The target is a 5' nucleotidase of the NT5C type from Thermoanaerobacterium.

Target sequence: MINIMYFSGKVKDLRKFTNILTNVKGKLICCDIDNTLADVNTQLKKAGYDISKYPNPVLDQDFWTSYEALQMFIKAQKIKNTCKILDVLEELGADIFFATSRDIKLKQLTRKWIDKQGIWNFHEIYFTVSKHILEADVYVEDDPEQISKLLSLGKPVLIPSWQYNQGFDNENAIYFNI

Starting minibinder sequence: EEELTEEEFLELVRELSENFPDRIIILVLDLDDDDSDSGRSYLLIIGGTIFRFTEEELEEFERRRRRRRR

Modelled complex:
Amino acid sequence: MINIMYFSGKVKDLRKFTNILTNVKGKLICCDIDNTLADVNTQLKKAGYDISKYPNPVLDQDFWTSYEALQMFIKAQKIKNTCKILDVLEELGADIFFATSRDIKLKQLTRKWIDKQGIWNFHEIYFTVSKHILEADVYVEDDPEQISKLLSLGKPVLIPSWQYNQGFDNENAIYFNI
Amino acid sequence: EEELTEEEFLELVRELSENFPDRIIILVLDLDDDDSDSGRSYLLIIGGTIFRFTEEELEEFERRRRRRRR
Repeated sequence: MINIMYFSGKVKDLRKFTNILTNVKGKLICCDIDNTLADVNTQLKKAGYDISKYPNPVLDQDFWTSYEALQMFIKAQKIKNTCKILDVLEELGADIFFATSRDIKLKQLTRKWIDKQGIWNFHEIYFTVSKHILEADVYVEDDPEQISKLLSLGKPVLIPSWQYNQGFDNENAIYFNI
Repeated sequence: EEELTEEEFLELVRELSENFPDRIIILVLDLDDDDSDSGRSYLLIIGGTIFRFTEEELEEFERRRRRRRR
């Protein structure tokens, strides 16, 4: 099998990504699920919700525990470029963990979804709103509040490019195309 | 400072090839600072040699590779 190094994004972000790759063996990677691994935004857009800005106040905690949201989680497809990046990191010797702000009641649905997508090279899934507690070496995250927190702690963050998370001008902020 | 020169880009490619000598390197790059509708370059790098693909050629390459599970 031929090993692939993959990246999709801007050249300035490729340089930052390359710097991470030279030192990932044995490191911990914490990857978010919603809109980082799972394309929930496409399901939201199909249902008529505005996905251009964050936060959207209509999408509150009651929404995310609703039957409508459950259907979106079930129907979401994996974000292929995130998976390609995780494959590179894992193959270079990093340990992948997922972390999600989903309600813990969604644990079985979330594990079933990951299995359905064929995602199996990871150690565990943590259900937490405070992802920095995992003390990972690299984070993959779309949420601007989480990104801001992680960058303030000096952590590298790989960011799937959504309209609502642009503008982080930081040496540790590494955008990639969805 | 926001945009790499051609010399800087070629140095980056050389660095990648030296750090990952036994790998095929696939880059899908937005070379302009414009957003999504600007031209994308689809690059395959083998042994330090840069090959330019179309989007369709890269998709075919990836599909053939993925028919085997990892």

All structures and outcomes here are computed predictions, not measurements.

## Variant 1

Once the binder takes R to Q at position 23, V to A at 28 and L to I at 29, its predicted interaction with the target weakens. Q23 lacks arginine's salt bridge to target E91. A28 keeps the backbone hydrogen bonds but no longer reaches target Y6. These losses may outweigh the contacts I29 adds with target F7 and V11.

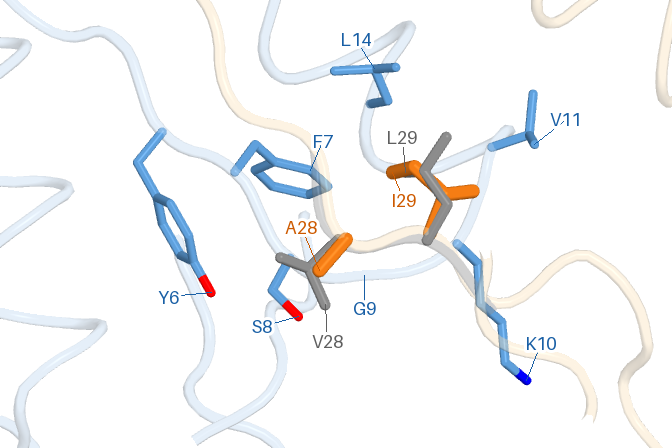
Binder replacements V28A and L29I near target Y6, F7, V11 and L14, with old side chains gray, new ones orange and target residues blue. Here and below, any dashes link polar atoms that lie close in one sampled model; the discussion ignores those that don't recur across predictions.

## Variant 2

With L to I at position 12, R to N at 23 and V to Y at 28, the modelled grip on the target loosens sharply. Previously, binder L12 lay against target L14 and R15, R23 paired with target E91, and V28 bonded to the target's strand. The variant cannot be placed reliably, so contacts cannot identify the cause.

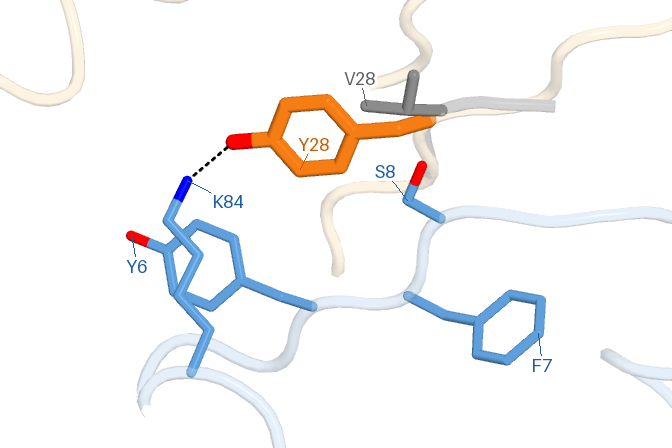
Binder replacement V28Y with target Y6, F7, S8 and K84.

## Variant 3

The variant with L to V at positions 4 and 29 and F to R at 61 is predicted to bind far worse than the running best. V4 keeps target V11 and adds K12, while the shortened strand residue V29 trades target L14 for V11. Position 61 has no consistent target contact either way, but replacing a nonpolar ring with a charge could disturb the binder's fold.

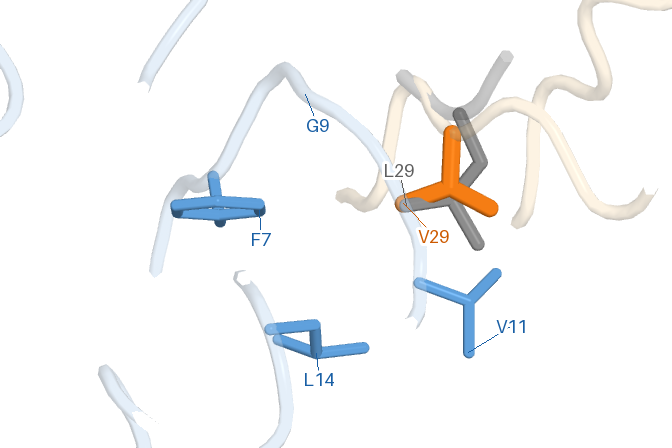
Binder replacement L29V with target F7, G9, V11 and L14.

## Variant 4

For L to Y at position 4, R to F at 23 and R to L at 65, the computed binding result is a gain over the running best. In the binder's opening loop, Y4 extends beyond target V11 to K12 and R15. F23 gives up the E91 salt bridge but spreads across target N3, I4, M5, E91 and L92. L65 only grazes target I2 and I4. Broader aromatic coverage plausibly explains the gain, although no replacement is isolated. All three are carried forward.

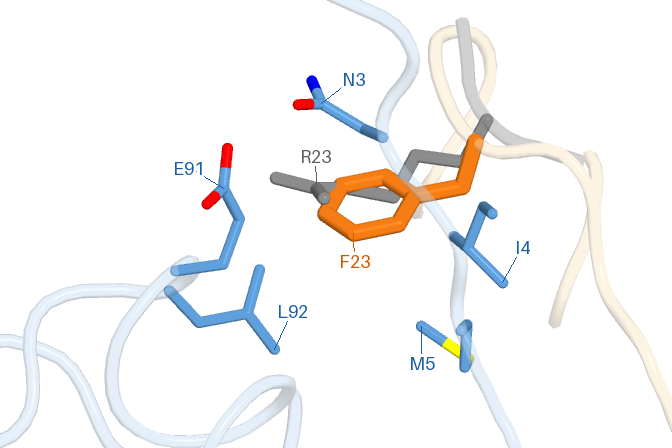
Binder replacement R23F with target N3, I4, M5, E91 and L92.

## Variant 5

Replacing E to M at position 8, F to Y at 20 and I to S at 24 renders the binder much less potent in predicted binding. No dependable complex emerges. Binder E8 only brushed target R15, but F20 lay among target M5, L21, T22 and L92, and I24 touched target I2. Hydroxyl groups may suit these largely nonpolar surroundings poorly.

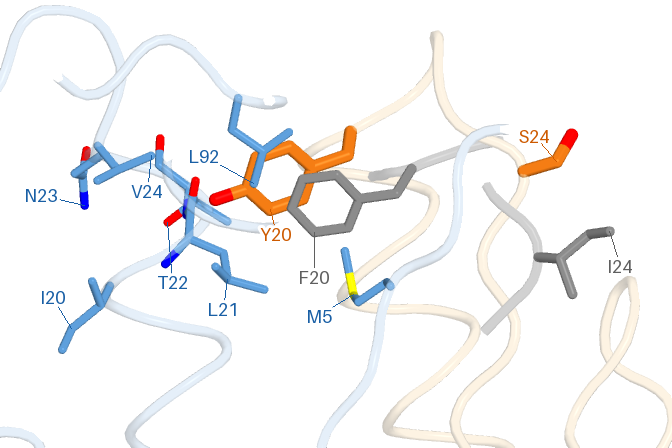
Binder replacements F20Y and I24S, laid onto the earlier design's pose, with target M5, L21, T22 and L92.

## Variant 6

Once E to V at position 2, L to R at 16 and L to Q at 65 are introduced, the modelled interaction weakens greatly. V2 removes a charge near the like-charged target D169, and Q65 touches target I4. In the first helix, R16 hydrogen bonds to target T18 and N19 but loses L14 and brings positive charge beside R15. Binder L12 also loses its contacts, suggesting that this helix is unseated.

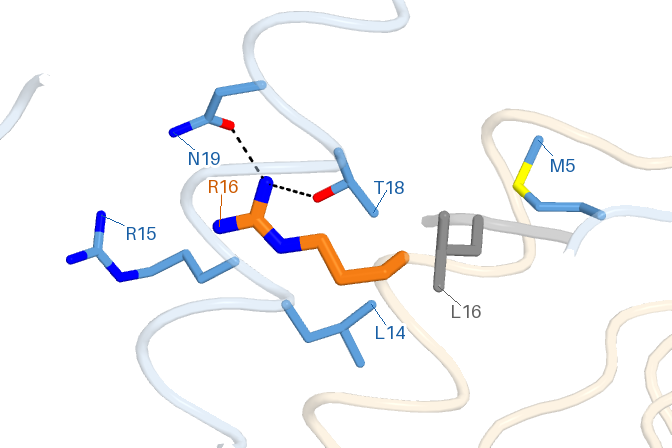
Binder replacement L16R with target L14, R15, T18 and N19.

## Variant 7

With E to D at position 2, L to M at 16 and R to M at 69, the predicted grip tightens. Where E2 sat near target D169, D2 forms a salt bridge with target K12. M16 preserves leucine's contacts with target L14 and T18. M69 reaches target I4, which R69 did not consistently do, and binder D22 gains a backbone hydrogen bond to target N3. Better charge pairing and added nonpolar contact may both contribute. This variant becomes the running best.

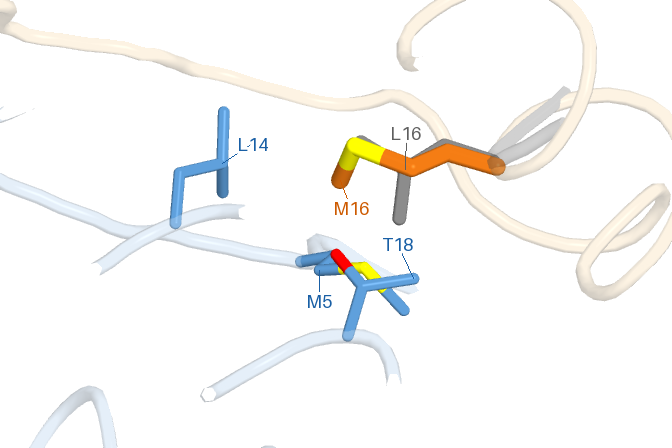
Binder replacement L16M with target M5, L14 and T18.

## Variant 8

The variant with M to I at position 16, V to I at 28 and L to I at 43 is a worse predicted binder than the running best. I16 and I28 keep their predecessors' partners, and position 43 stays off the interface. Elsewhere, binder L12, F20 and D22 lose target T18, T22 and N3, respectively, while Y4 and M69 gain contacts. These shifts offer no clear explanation.

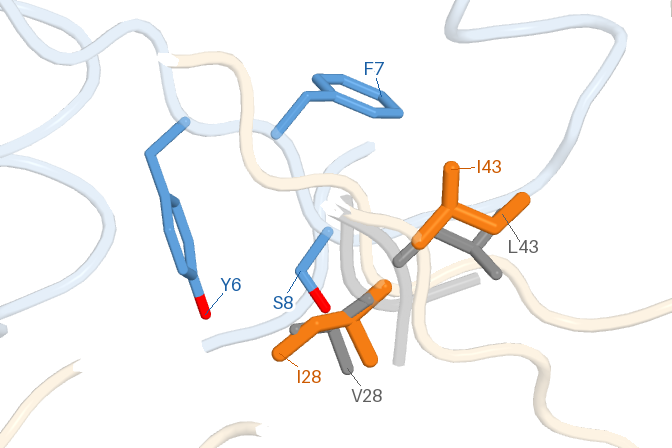
Binder replacements V28I and L43I, with target Y6, F7 and S8.

## Variant 9

For E to I at position 1, Y to M at 4 and E to Q at 62, modelled binding shows a loss relative to the running best. Position 1 stays clear of the target, and M4 retains target V11. Q62 cannot keep the salt bridge to target K84. Binder D2 also loses its bridge to target K12, and F9 leaves target V11, so the binder's opening segment may sit less securely.

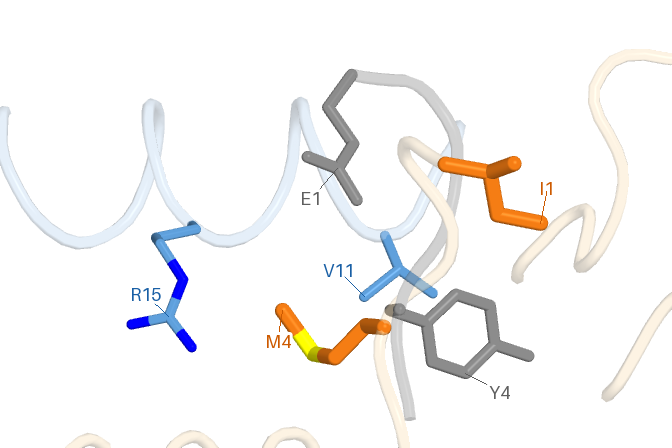
Binder replacements Y4M and E1I with target V11 and R15.

## Variant 10

Together, E to S at position 1, D to N at 35 and E to I at 62 leave the binder about as potent as before in predicted binding. S1 skims target K12, and N35 loses a marginal contact with target K10. I62 abandons the salt bridge to target K84, which therefore appears dispensable. The running best is unchanged.

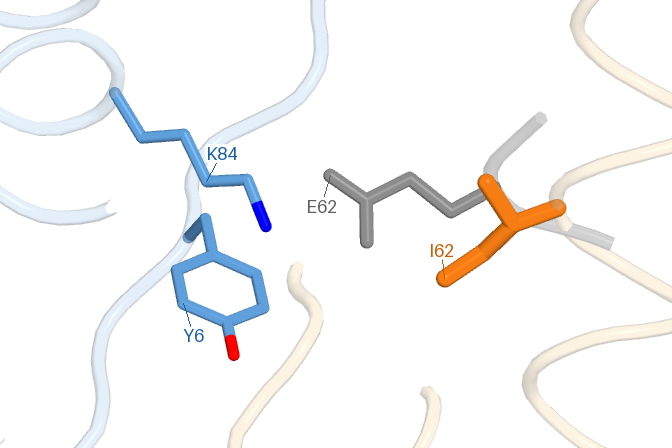
Binder replacement E62I with target Y6 and K84.

## Variant 11

Once F to N at position 23, L to S at 29 and D to E at 34 are introduced, the predicted interaction weakens severely. The model finds no trustworthy arrangement. Binder D34 was peripheral, but F23 covered the patch around target M5 and L92, and L29 met target L14. Small polar side chains probably cannot replace that nonpolar surface.

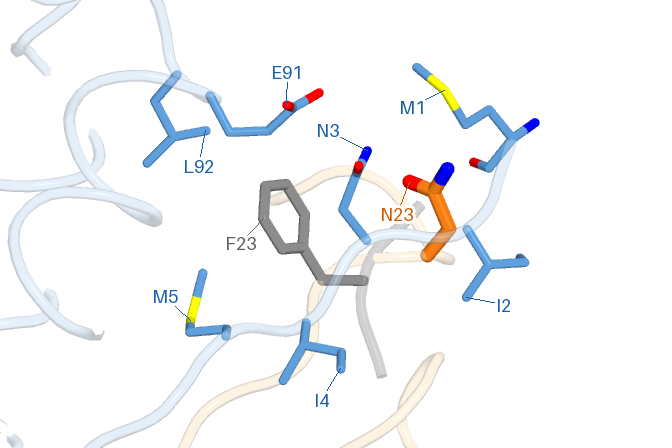
Binder replacement F23N, laid onto the earlier design's pose, with target N3, I4, M5, E91 and L92.

## Variant 12

With I to L at position 24, V to S at 28 and L to F at 29, the computed grip loosens markedly. L24 shifts from target I2 to I4, and S28 loses target Y6. The bulkier F29 keeps target L14 and adds G9, K10 and V11. However, binder D22 and D30 lose their backbone bonds to target N3 and G9, suggesting that the strand pairing frays at both ends.

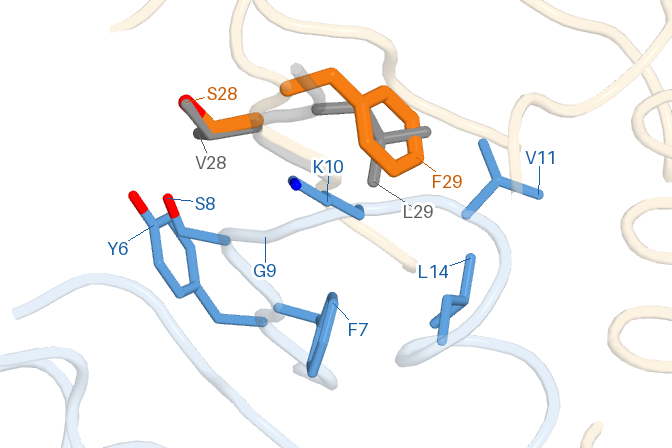
Binder replacements V28S and L29F with target Y6, G9, V11 and L14.

## Variant 13

The variant with E to G at position 3, V to Y at 28 and D to S at 30 is predicted to bind about as well as the running best. Position 3 remains uninvolved. Y28 keeps target Y6 and the backbone pairing, so tyrosine alone is unlikely to explain variant 2. S30 loses the hydrogen bond to target N177 but adds a backbone bond to target V11, possibly compensating. These replacements are not retained.

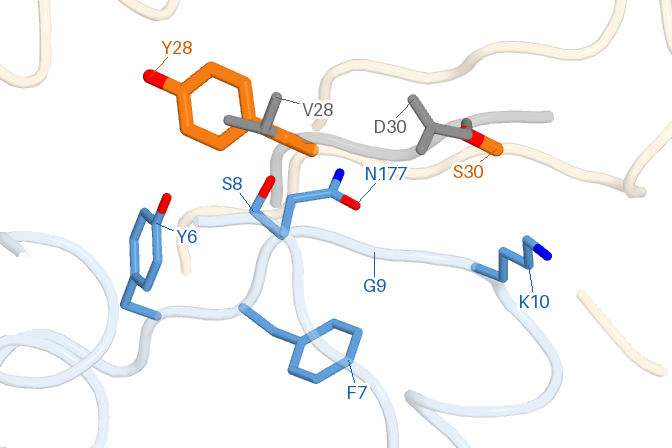
Binder replacements V28Y and D30S with target Y6, S8, G9 and N177.

## Variant 14

For L to A at position 12, D to R at 30 and E to N at 62, predicted binding falls far below the running best. A12 retains target R15 but loses L14 and T18. R30 forfeits the hydrogen bonds to target G9 and N177. N62 loses target K84, but since variant 10 tolerates that, positions 12 and 30 are likelier causes.

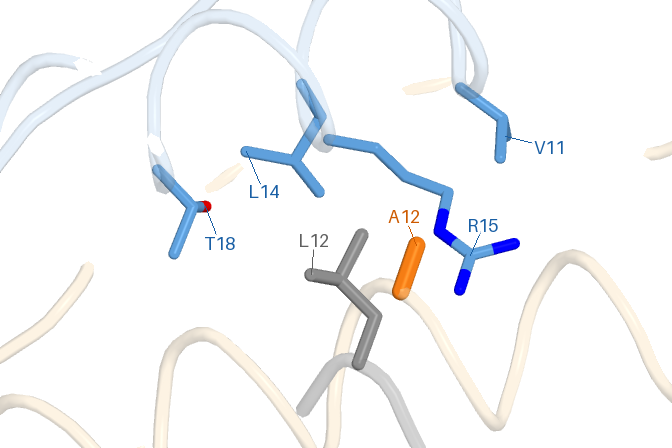
Binder replacement L12A with target V11, L14, R15 and T18.

## Variant 15

Together, M to L at position 16, L to A at 27 and E to I at 62 render the binder less potent in modelled binding. L16 keeps target L14 and T18, and I62 repeats a previously tolerated loss of target K84. A27 no longer reaches target L14, making the shortened strand residue a plausible cause.

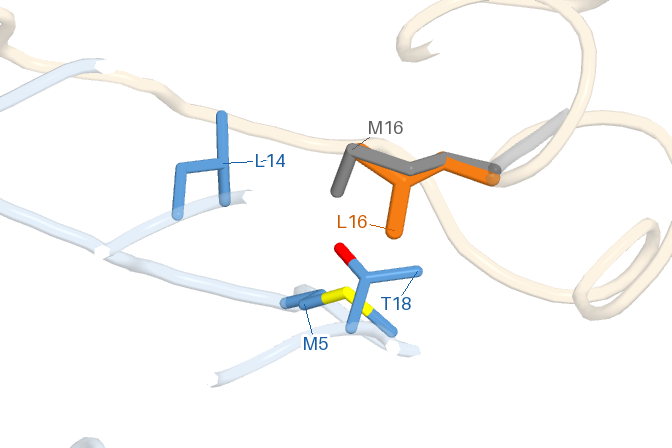
Binder replacement M16L with target M5, L14 and T18.

## The overall best design

Variant 7, which includes the replacements from variant 4, is the overall best and is predicted to bind far better than the starting design.

Final sequence: EDEYTEEEFLELVREMSENFPDFIIILVLDLDDDDSDSGRSYLLIIGGTIFRFTEEELEEFERRLRRRMR

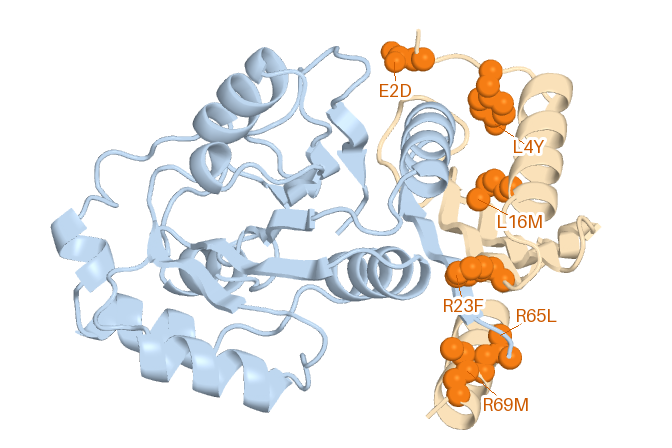
The final complex, with the target pale blue, the binder pale orange and side chains that differ from the start as orange spheres.

## What the target favors

The predictions favor a binder strand that pairs backbone to backbone with target N3, M5, F7 and G9, through binder positions 22, 24, 26, 28 and 30. Nonpolar side chains flank this pairing. Binder L12, M16, L27 and L29 converge on target L14, F20 and F23 cover target M5 and L92, and L65 and M69 meet target I4. Position 28 accepts valine or tyrosine, both reaching target Y6, and position 30 accepts aspartate or serine. Y4 near target V11 and D2 near target K12 accompany predicted gains, whereas the salt bridges to target E91 and K84 appear optional.

The predictions disfavor shrinking binder positions 12, 27, 28 and 29, adding polar groups at 20, 23 and 24, and placing arginine at 16 or 30. Because every variant combines replacements, these preferences remain inferences.